# Reshaping a minibinder against an HD domain protein

The target was an HD domain-containing protein from Pseudomonadota, possibly a single domain of it.

Target sequence: MSPQGLLDFLLTLDGLKAVERRSYPSGMSRPENSAEHSWHCALAALLLEGECAFVVDARHAALLMLMHDVPEIACGDTFVYASERADAEVRERVALEGLLAPLANADAQRLRALWEEFTASQTPEARYANALDRLLPVLHNLSHRGRSWRENGVQLSQVLGRLELVAEVFPTIWSILRSSVEQCFQELQHDT

Starting binder: RRPGFFEIYAQLDALSDDELWAYLRNGNPERPTGSNLPPASEISPALKAEILAEFRAFFRRIAQ

Computed backbone of the complex, before any changes:
């Protein structure tokens, strides 16, 4: 495998900067992109280690966060509140394998393993990373008075369901978030 | 001299759907994949075609 494959892959990664999410960064009116989401989650992984209910390797979790949405370059952002089907995972696996094609086998396998670990959500680091992936969009919604939730017709029970993992991994943070989320949804109903 | 940027994606886009699915599942001799992609016989032909069409749109976008 040649260095050209590495250069191709580095340029391919720019595609993540073009993937538009349905959340808004705090203080901004534009949608977040998936590259900045991944960066924000990776930094949060380093910051929130002390709030995790169990021992984790925060550096490894940051790598999981940097890799976890790379398939979106080819298959786009998946709506988190839509029904899940086995075909969603197949779509991501097709995207992943195609994107990795320029890389030597050892490099491709290293990146694949990170994505697989995050997706399986079984290791302590993967559970921690998956909890962060759910936590940050909630913070963004709270900072925007529920804008994305309103725009996308999201219900309180859906948000609380996604936050069950956050409650397990970050129990102290969860107690703060639950109150804020419930208050936010009360306000959304009054603003109807 | 080496090919230009993204030649591998152009090569993959030239494959038939069956060939592309097999490549993504199995790789080639120089890059055997460890992917968990199901065999083509275990996925409906319509879903396979839809998934590959989405991925080919990416190939064509990046090749421009």
């Amino acid at each position: 495998m040649s260095p050209q494959g590495l250069l191709d892959f580095l340029l391919t990664l720019d595609g993540l900067k073009a993937v538009e999410r349905r959340s808004y960064p705090s203080g901004m009116s534009r949608p977040e992109n998936s590259a900045e989401h991944s960066w924000h989650c990776a930094l949060a992984a380093l910051l929130l280690e002390g709030e995790c209910a169990f021992v984790v390797d925060a550096r490894h979790a940051a790598l999981l966060m940097l890799m976890h949405d790379v398939p979106e370059i080819a298959c786009g952002d998946t709506f988190v509140y839509a029904s899940e089907r086995a075909d969603a995972e197949v779509r991501e696996r097709v995207a992943l394998e195609g994107l990795l094609a320029p890389l030597a086998n050892a490099d491709a396998q290293r990146l694949r393993a990170l994505w697989e670990e995050f997706t399986a959500s079984q290791t302590p680091e993967a559970r921690y990373a998956n909890a962060l992936d759910r936590l940050l969009p909630v913070l963004h919604n709270l900072s925007h008075r529920g804008r994305s939730w309103r725009e996308n017709g999201v219900q309180l029970s859906q948000v609380l369901g996604r936050l069950e993992l956050v409650a397990e991994v970050f129990p102290t943070i969860w107690s703060i978030l639950r109150s804020s989320v419930e208050q936010c949804f009360q306000e959304l109903q009054h603003d109807t | 001299r080496r090919p230009g940027f993204f030649e591998i994606y152009a090569q993959l886009d030239a494959l038939s759907d069956d060939e592309l699915w097999a490549y993504l599942r199995n790789g080639n001799p120089e890059r055997p994949t460890g992917s968990n992609l199901p065999p083509a016989s275990e996925i409906s032909p319509a879903l396979k075609a839809e998934i590959l069409a989405e991925f080919r749109a990416f190939f064509r976008r990046i090749a421009q």

All structures and binding changes described here came from computational prediction, and none was measured.

## The second helix and the start of the first

The first variant changed binder leucine 24 to histidine, at a second-helix position that rested against the target's Glu97. Its predicted affinity came out behind that of the starting design. The variant could not be placed on the target with confidence, which left no new contacts to inspect. A polar ring may have fitted poorly where leucine had lain.

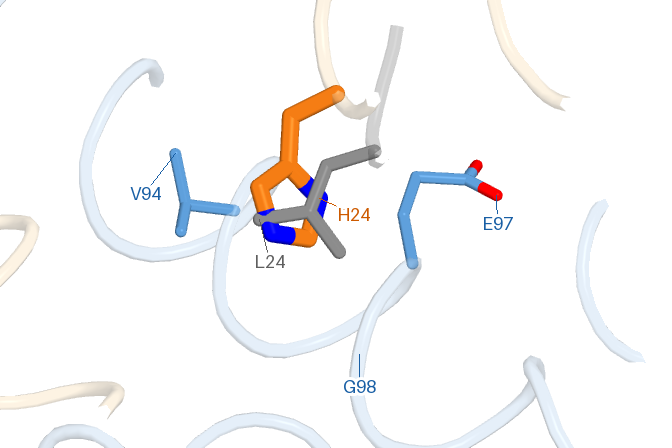
Leucine 24 to histidine near target Val94, Glu97 and Gly98, with the old side chain in gray, the new one in orange and target residues in blue. Throughout, dashed lines are the polar contacts of just the one model drawn; the text counts only contacts that most of the models share.

Binder tryptophan 21 to alanine removed a large ring that lay against target Val90 and Val94. This swap was predicted to be detrimental to binding and was set aside. No reliable bound arrangement emerged, plausibly because a methyl group could not cover the two hydrophobic valines as the ring had.

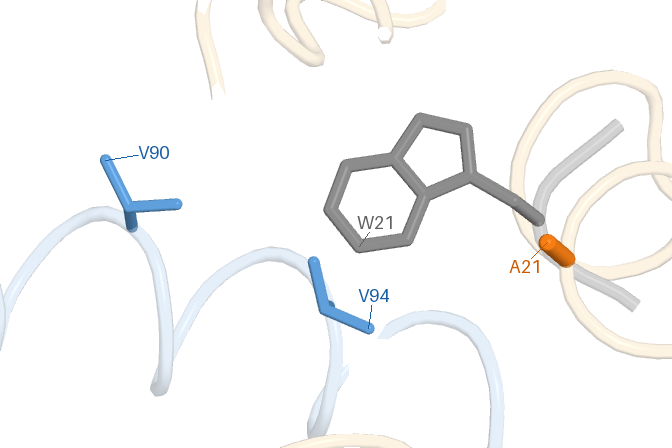
Tryptophan 21 to alanine, beside target Val90 and Val94.

The next variant paired phenylalanine 5 to asparagine with leucine 24 to valine. Binder Phe5, in the first helix, had touched target Gln4 and Leu11, while Leu24 had touched target Glu97. The variant was one to drop, as it was expected to bind worse. Its position on the target was uncertain. Both swaps reduced hydrophobic surface, and either could have caused the loss.

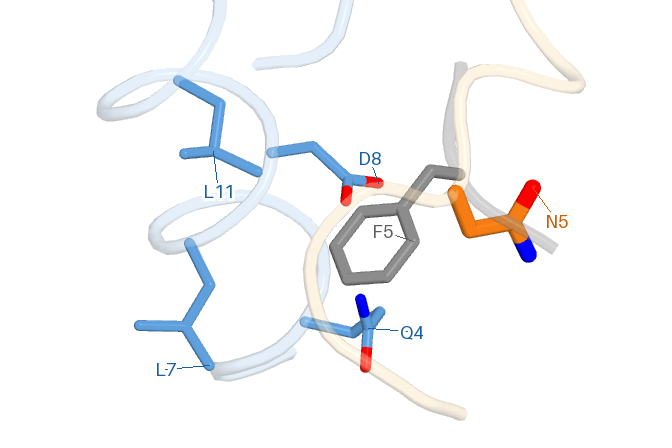
Phenylalanine 5 to asparagine, with target Gln4, Leu7, Asp8 and Leu11.

## The loop and the outer helices

In the binder's loop, arginine 31 to leucine replaced a residue that touched target Ala101 and sat near the like charge of target Arg112. With this swap, modelled binding held steady, so the starting design stayed. Leu31 met target Asn105. Binder Phe5 shifted from target Leu11 to Met1, Gly5 and Asp8, while binder Phe6 lost target Leu11 and a backbone hydrogen bond to Asp8. Removing the positive charge was apparently not enough for a net gain.

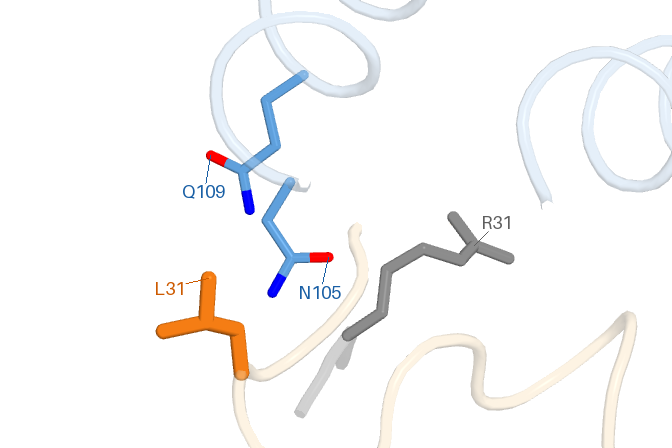
Arginine 31 to leucine near target Asn105 and Gln109, with the old binder laid onto the new pose.

Threonine 33 to asparagine came together with isoleucine 51 to alanine. Binder Thr33 had only grazed target Glu97 and Arg112, whereas Ile51, in the third helix, had leaned on target Arg91 and Val94. In computed affinity the variant came out ahead, and it became the best design so far.

Ala51 kept both partners, and Asn33 made no lasting contact. Binder Phe5 left target Leu11 for Asp8, Phe9 and Pro102, and binder Phe6 lost the same contacts as in the previous variant. The smaller residue at 51 may have let the helix settle more comfortably, but neither swap was tested alone.

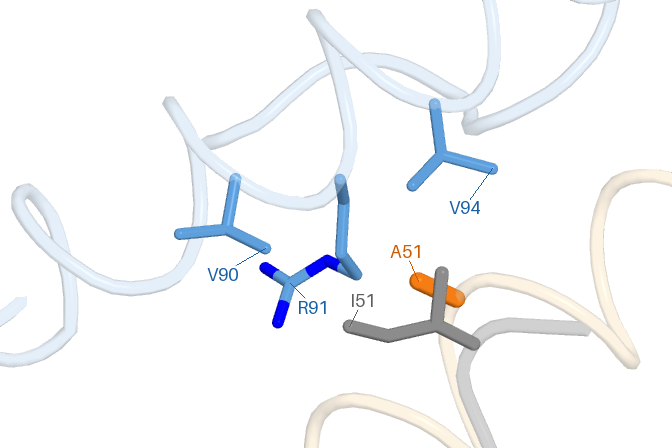
Isoleucine 51 to alanine, facing target Val90, Arg91 and Val94.

The following variant combined phenylalanine 5 to tryptophan, glutamate 50 to proline, glutamate 54 to lysine and phenylalanine 58 to tyrosine. Binder Phe5 had lain among target Met1, Gly5, Asp8, Phe9 and Pro102. In the binder's third helix, Glu50 had brushed target Arg91, Glu54 had formed a salt bridge with that arginine and touched target Cys75, and Phe58 had covered target Thr12, Ile73, Ala74 and Leu99. Together, the swaps were predicted to harm binding, and none was kept.

Trp5 gained a hydrogen bond to target Thr12, but Tyr58 lost contact with that residue, Lys54 lacked the salt bridge and Pro50 had no steady partner. Placing lysine beside arginine and proline within a helix were both plausible costs, though their effects could not be separated.

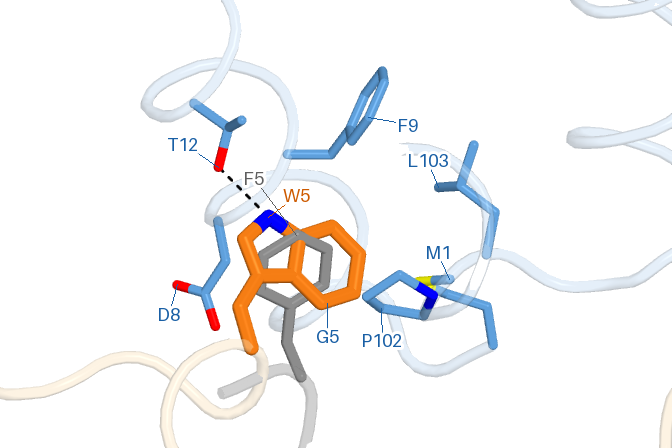
Phenylalanine 5 to tryptophan, among target Met1, Asp8, Phe9, Thr12, Pro102 and Leu103.

Leucine 37 to alanine was then tried with glutamate 54 to glutamine. Binder Leu37 had reached from the loop to target Arg93 and Val94, and Glu54 still held target Cys75 and Arg91. This variant was dropped, with far worse predicted binding. No dependable complex was obtained. Shortening a hydrophobic side chain and neutralizing one side of a salt bridge might each have loosened the interface.

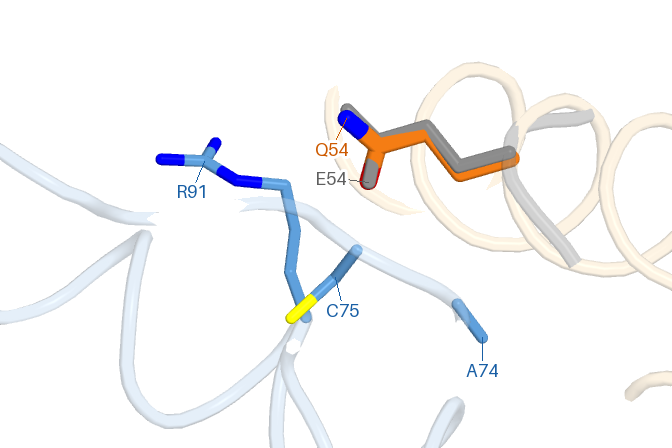
Glutamate 54 to glutamine, near target Ala74, Cys75 and Arg91.

Binder phenylalanine 5 to histidine changed the ring that sat among target Met1, Gly5, Asp8, Phe9 and Pro102. With histidine, computed binding stayed about level, and phenylalanine was retained. His5 still reached target Asp8, Phe9 and Pro102, suggesting that a smaller, more polar ring could supply the contacts that mattered here.

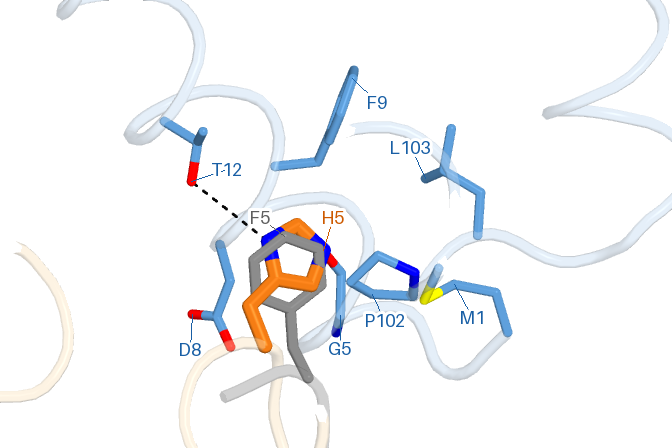
Phenylalanine 5 to histidine, with target Met1, Gly5, Asp8, Phe9 and Pro102.

## Along the loop, from target Asn105 to Val90

Arginine 31 to asparagine revisited a binder residue that now formed a salt bridge with target Glu97 and touched Asn105, while remaining close to target Arg112. Set against the best design so far, the variant came out ahead in predicted affinity and was carried forward.

Asn31 gave up the salt bridge but hydrogen-bonded to target Asn105. Leucine had also removed the charge, without benefit, so the new polar pairing was a likely contributor. The two swaps had, however, been made in different backgrounds.

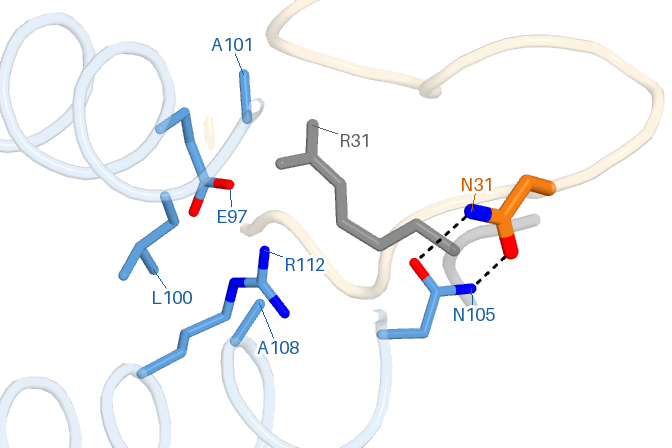
Arginine 31 to asparagine, with target Glu97, Ala101, Asn105 and Arg112.

Binder glycine 34 to proline altered a loop residue in only faint contact with target Arg112. The swap was predicted to be strongly beneficial for binding and joined the best design so far. The backbone of Pro34 hydrogen-bonded to target Arg112. Its neighbor Asn33 now bonded to the same arginine and also rested on target Asn105. Glycine allows many backbone shapes and proline few, so the swap probably held the loop in a shape suited to these polar partners.

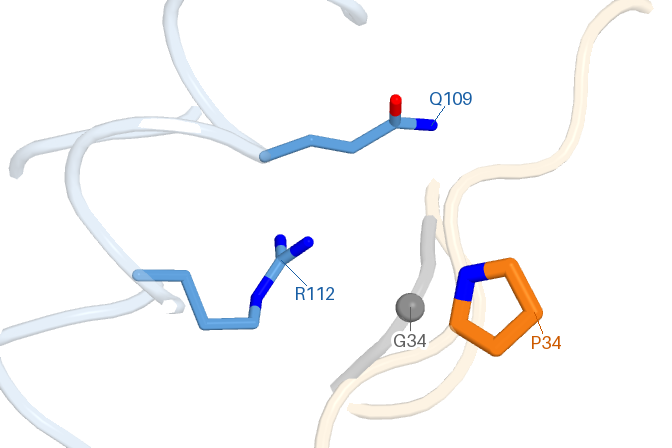
Glycine 34 to proline, beside target Gln109 and Arg112.

Farther along the binder's loop, isoleucine 43 to valine trimmed a side chain lying on target Val90. The prediction showed no real gain or loss, and the swap was not adopted. Val43 still touched Val90, so isoleucine's extra carbon seemed dispensable.

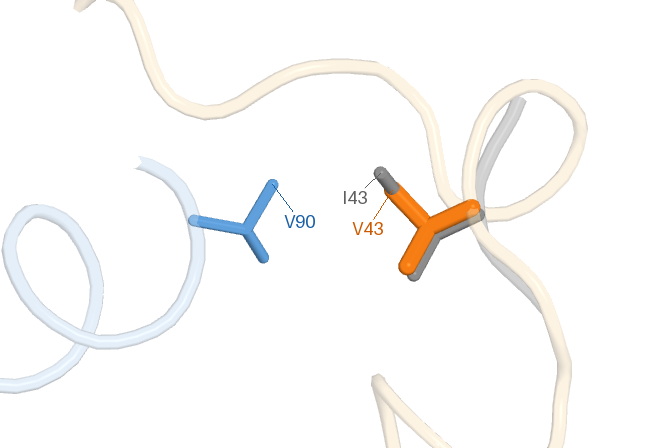
Isoleucine 43 to valine, next to target Val90.

Another variant joined alanine 40 to serine with isoleucine 43 to valine. Binder Ala40 had no regular partner, and Ile43 sat on target Val90. With both swaps, expected binding held steady, leaving the best design so far unchanged. Ser40 found no partner either, and Val43 only skimmed Val90, which suggested that neither position bore much of the load.

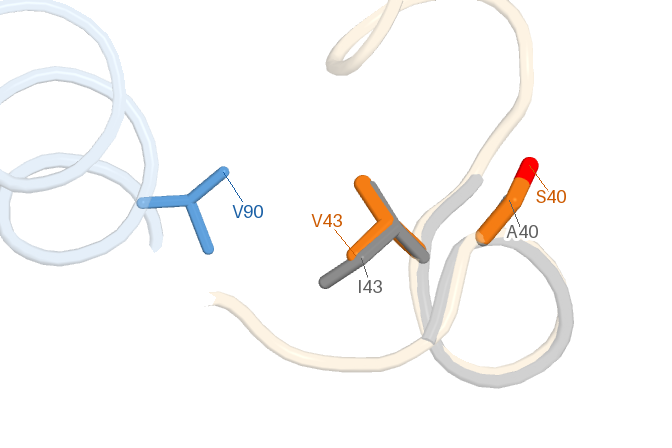
Isoleucine 43 to valine and alanine 40 to serine, with target Val90.

Binder leucine 37 to alanine was next made alone, shortening the side chain that met target Arg93 and Val94. Its modelled affinity fell far behind that of the best design so far, and leucine stayed. Ala37 scarcely reached Arg93. Elsewhere, binder Ser35 lost target Glu97, binder Asn31 lost a backbone hydrogen bond to target Asn105, and binder Tyr9 lost its bond to the backbone of target Gly98. Leu37 therefore appeared to anchor the loop, and its removal might also have explained the earlier result alongside Gln54.

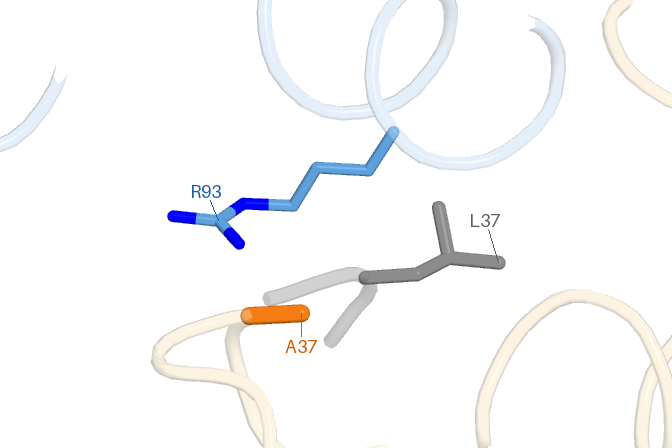
Leucine 37 to alanine near target Arg93, with the old binder superimposed on the new pose.

## The surface around target Gly98 and Leu99

One variant brought together tyrosine 9 to phenylalanine, alanine 40 to serine, isoleucine 43 to valine and phenylalanine 55 to valine. Binder Tyr9 had touched target Pro102 and hydrogen-bonded to the backbone of target Gly98 and Leu99. Binder Ala40 had no stable contact, Ile43 met target Val90, and Phe55 met target Gly98. The variant was a keeper, predicted to bind better, and all four swaps went forward.

Binder Phe9 stayed on target Pro102 without the hydrogen bonds. Val55 met target Val94, while binder Phe59 took up contact with target Gly98. Val43 kept its partner and Ser40 still had none. Since those two swaps had been neutral as a pair, the gain probably arose from repacking at position 9, position 55 or both.

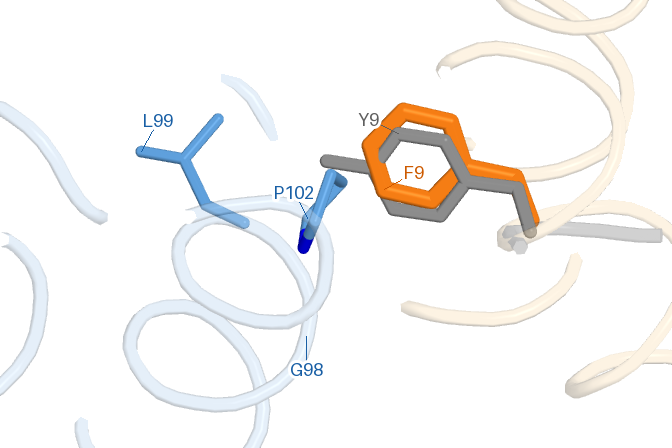
Tyrosine 9 to phenylalanine, beside target Gly98, Leu99 and Pro102.

The next combination was binder phenylalanine 9 to tryptophan, leucine 24 to asparagine, asparagine 33 to tryptophan and leucine 52 to alanine. Binder Phe9 had rested on target Pro102 and Leu24 on target Glu97. Asn33 had engaged target Asn105 and Arg112, and Leu52 had grazed target Val94. The set was predicted to be severely detrimental and was discarded.

No trustworthy placement remained to show why. Trp33 may have disrupted the loop's hydrogen bonding, and every variant replacing Leu24 had fared worse, but no single swap could be blamed.

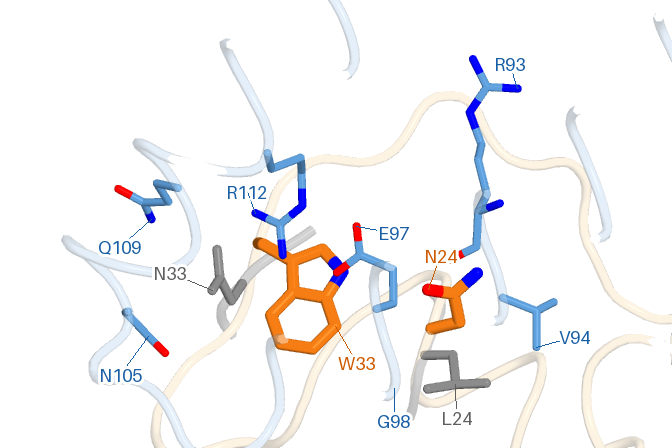
Asparagine 33 to tryptophan and leucine 24 to asparagine near target Val94, Glu97, Asn105 and Arg112, with the variant laid onto the earlier design's pose.

Binder phenylalanine 58 to leucine replaced the ring covering target Thr12, Ile73, Ala74 and Leu99. With leucine, predicted binding was essentially unchanged, and Phe58 remained. Leu58 reached only target Ala74 and Leu99, implying that the ring's wider coverage added little.

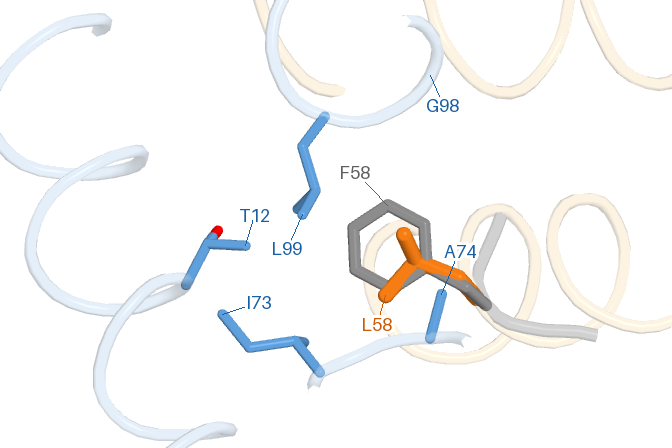
Phenylalanine 58 to leucine, with target Thr12, Ile73, Ala74, Gly98 and Leu99.

Phenylalanine 58 to glutamate put a charge in place of the same ring, at the same target patch. Its computed affinity came out even with that of the best design so far, which was kept. Glu58 touched target Ile73 and Ala74, binder Phe5 gained target Thr12, and binder Arg61 lost a hydrogen bond to the backbone of target Ile73. The contacts did not readily explain why so different a side chain was tolerated.

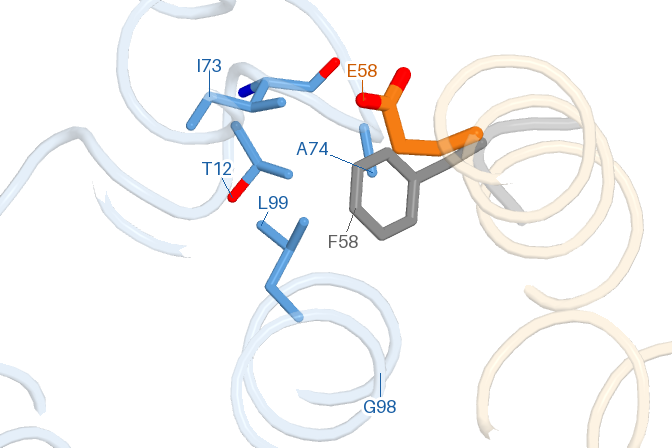
Phenylalanine 58 to glutamate, near target Thr12, Ile73, Ala74, Gly98 and Leu99.

## The whole interface

The best design overall was predicted to bind far better than the start. It differed by Phe9 in the first helix, Asn31, Asn33, Pro34, Ser40 and Val43 in the loop, and Ala51 and Val55 in the third helix.

Final binder: RRPGFFEIFAQLDALSDDELWAYLRNGNPENPNPSNLPPSSEVSPALKAEALAEVRAFFRRIAQ

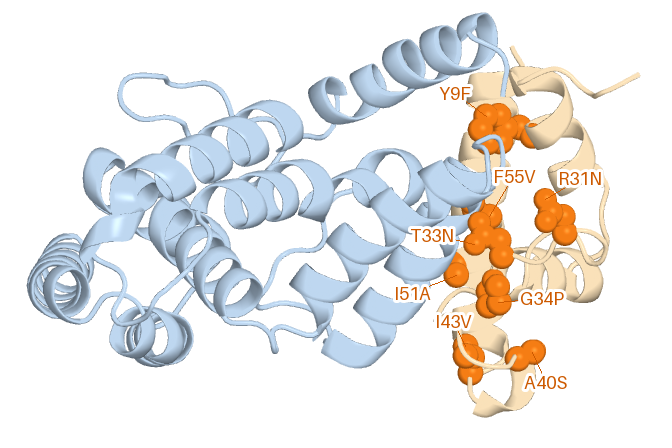
The final complex, with the target in pale blue, the binder in pale orange and side chains that differ from the start as orange spheres.

The predictions favored a loop with a hydrophobic anchor and neutral hydrogen-bonding groups. Binder Leu37 lay on target Arg93 and Val94, Asn31 bonded to target Asn105, and Asn33 bonded to target Arg112, with Pro34 probably setting the loop's shape.

On the helices, they favored binder Trp21 against target Val94, Leu24 against target Glu97, and a ring at position 5 near target Asp8, Phe9 and Pro102. Small nonpolar residues at binder positions 51 and 55, phenylalanine at 9, and an acidic residue at 54 facing target Arg91 also looked suitable, although that evidence came from combined swaps. Binder positions 40, 43 and 58 tolerated some change.

The swaps most clearly disfavored were shrinking Leu37 or Trp21 to alanine and replacing Leu24 with histidine. More tentatively, the predictions argued against removing the negative charge at binder position 54, putting proline in the third helix, or placing a bulky ring at position 33.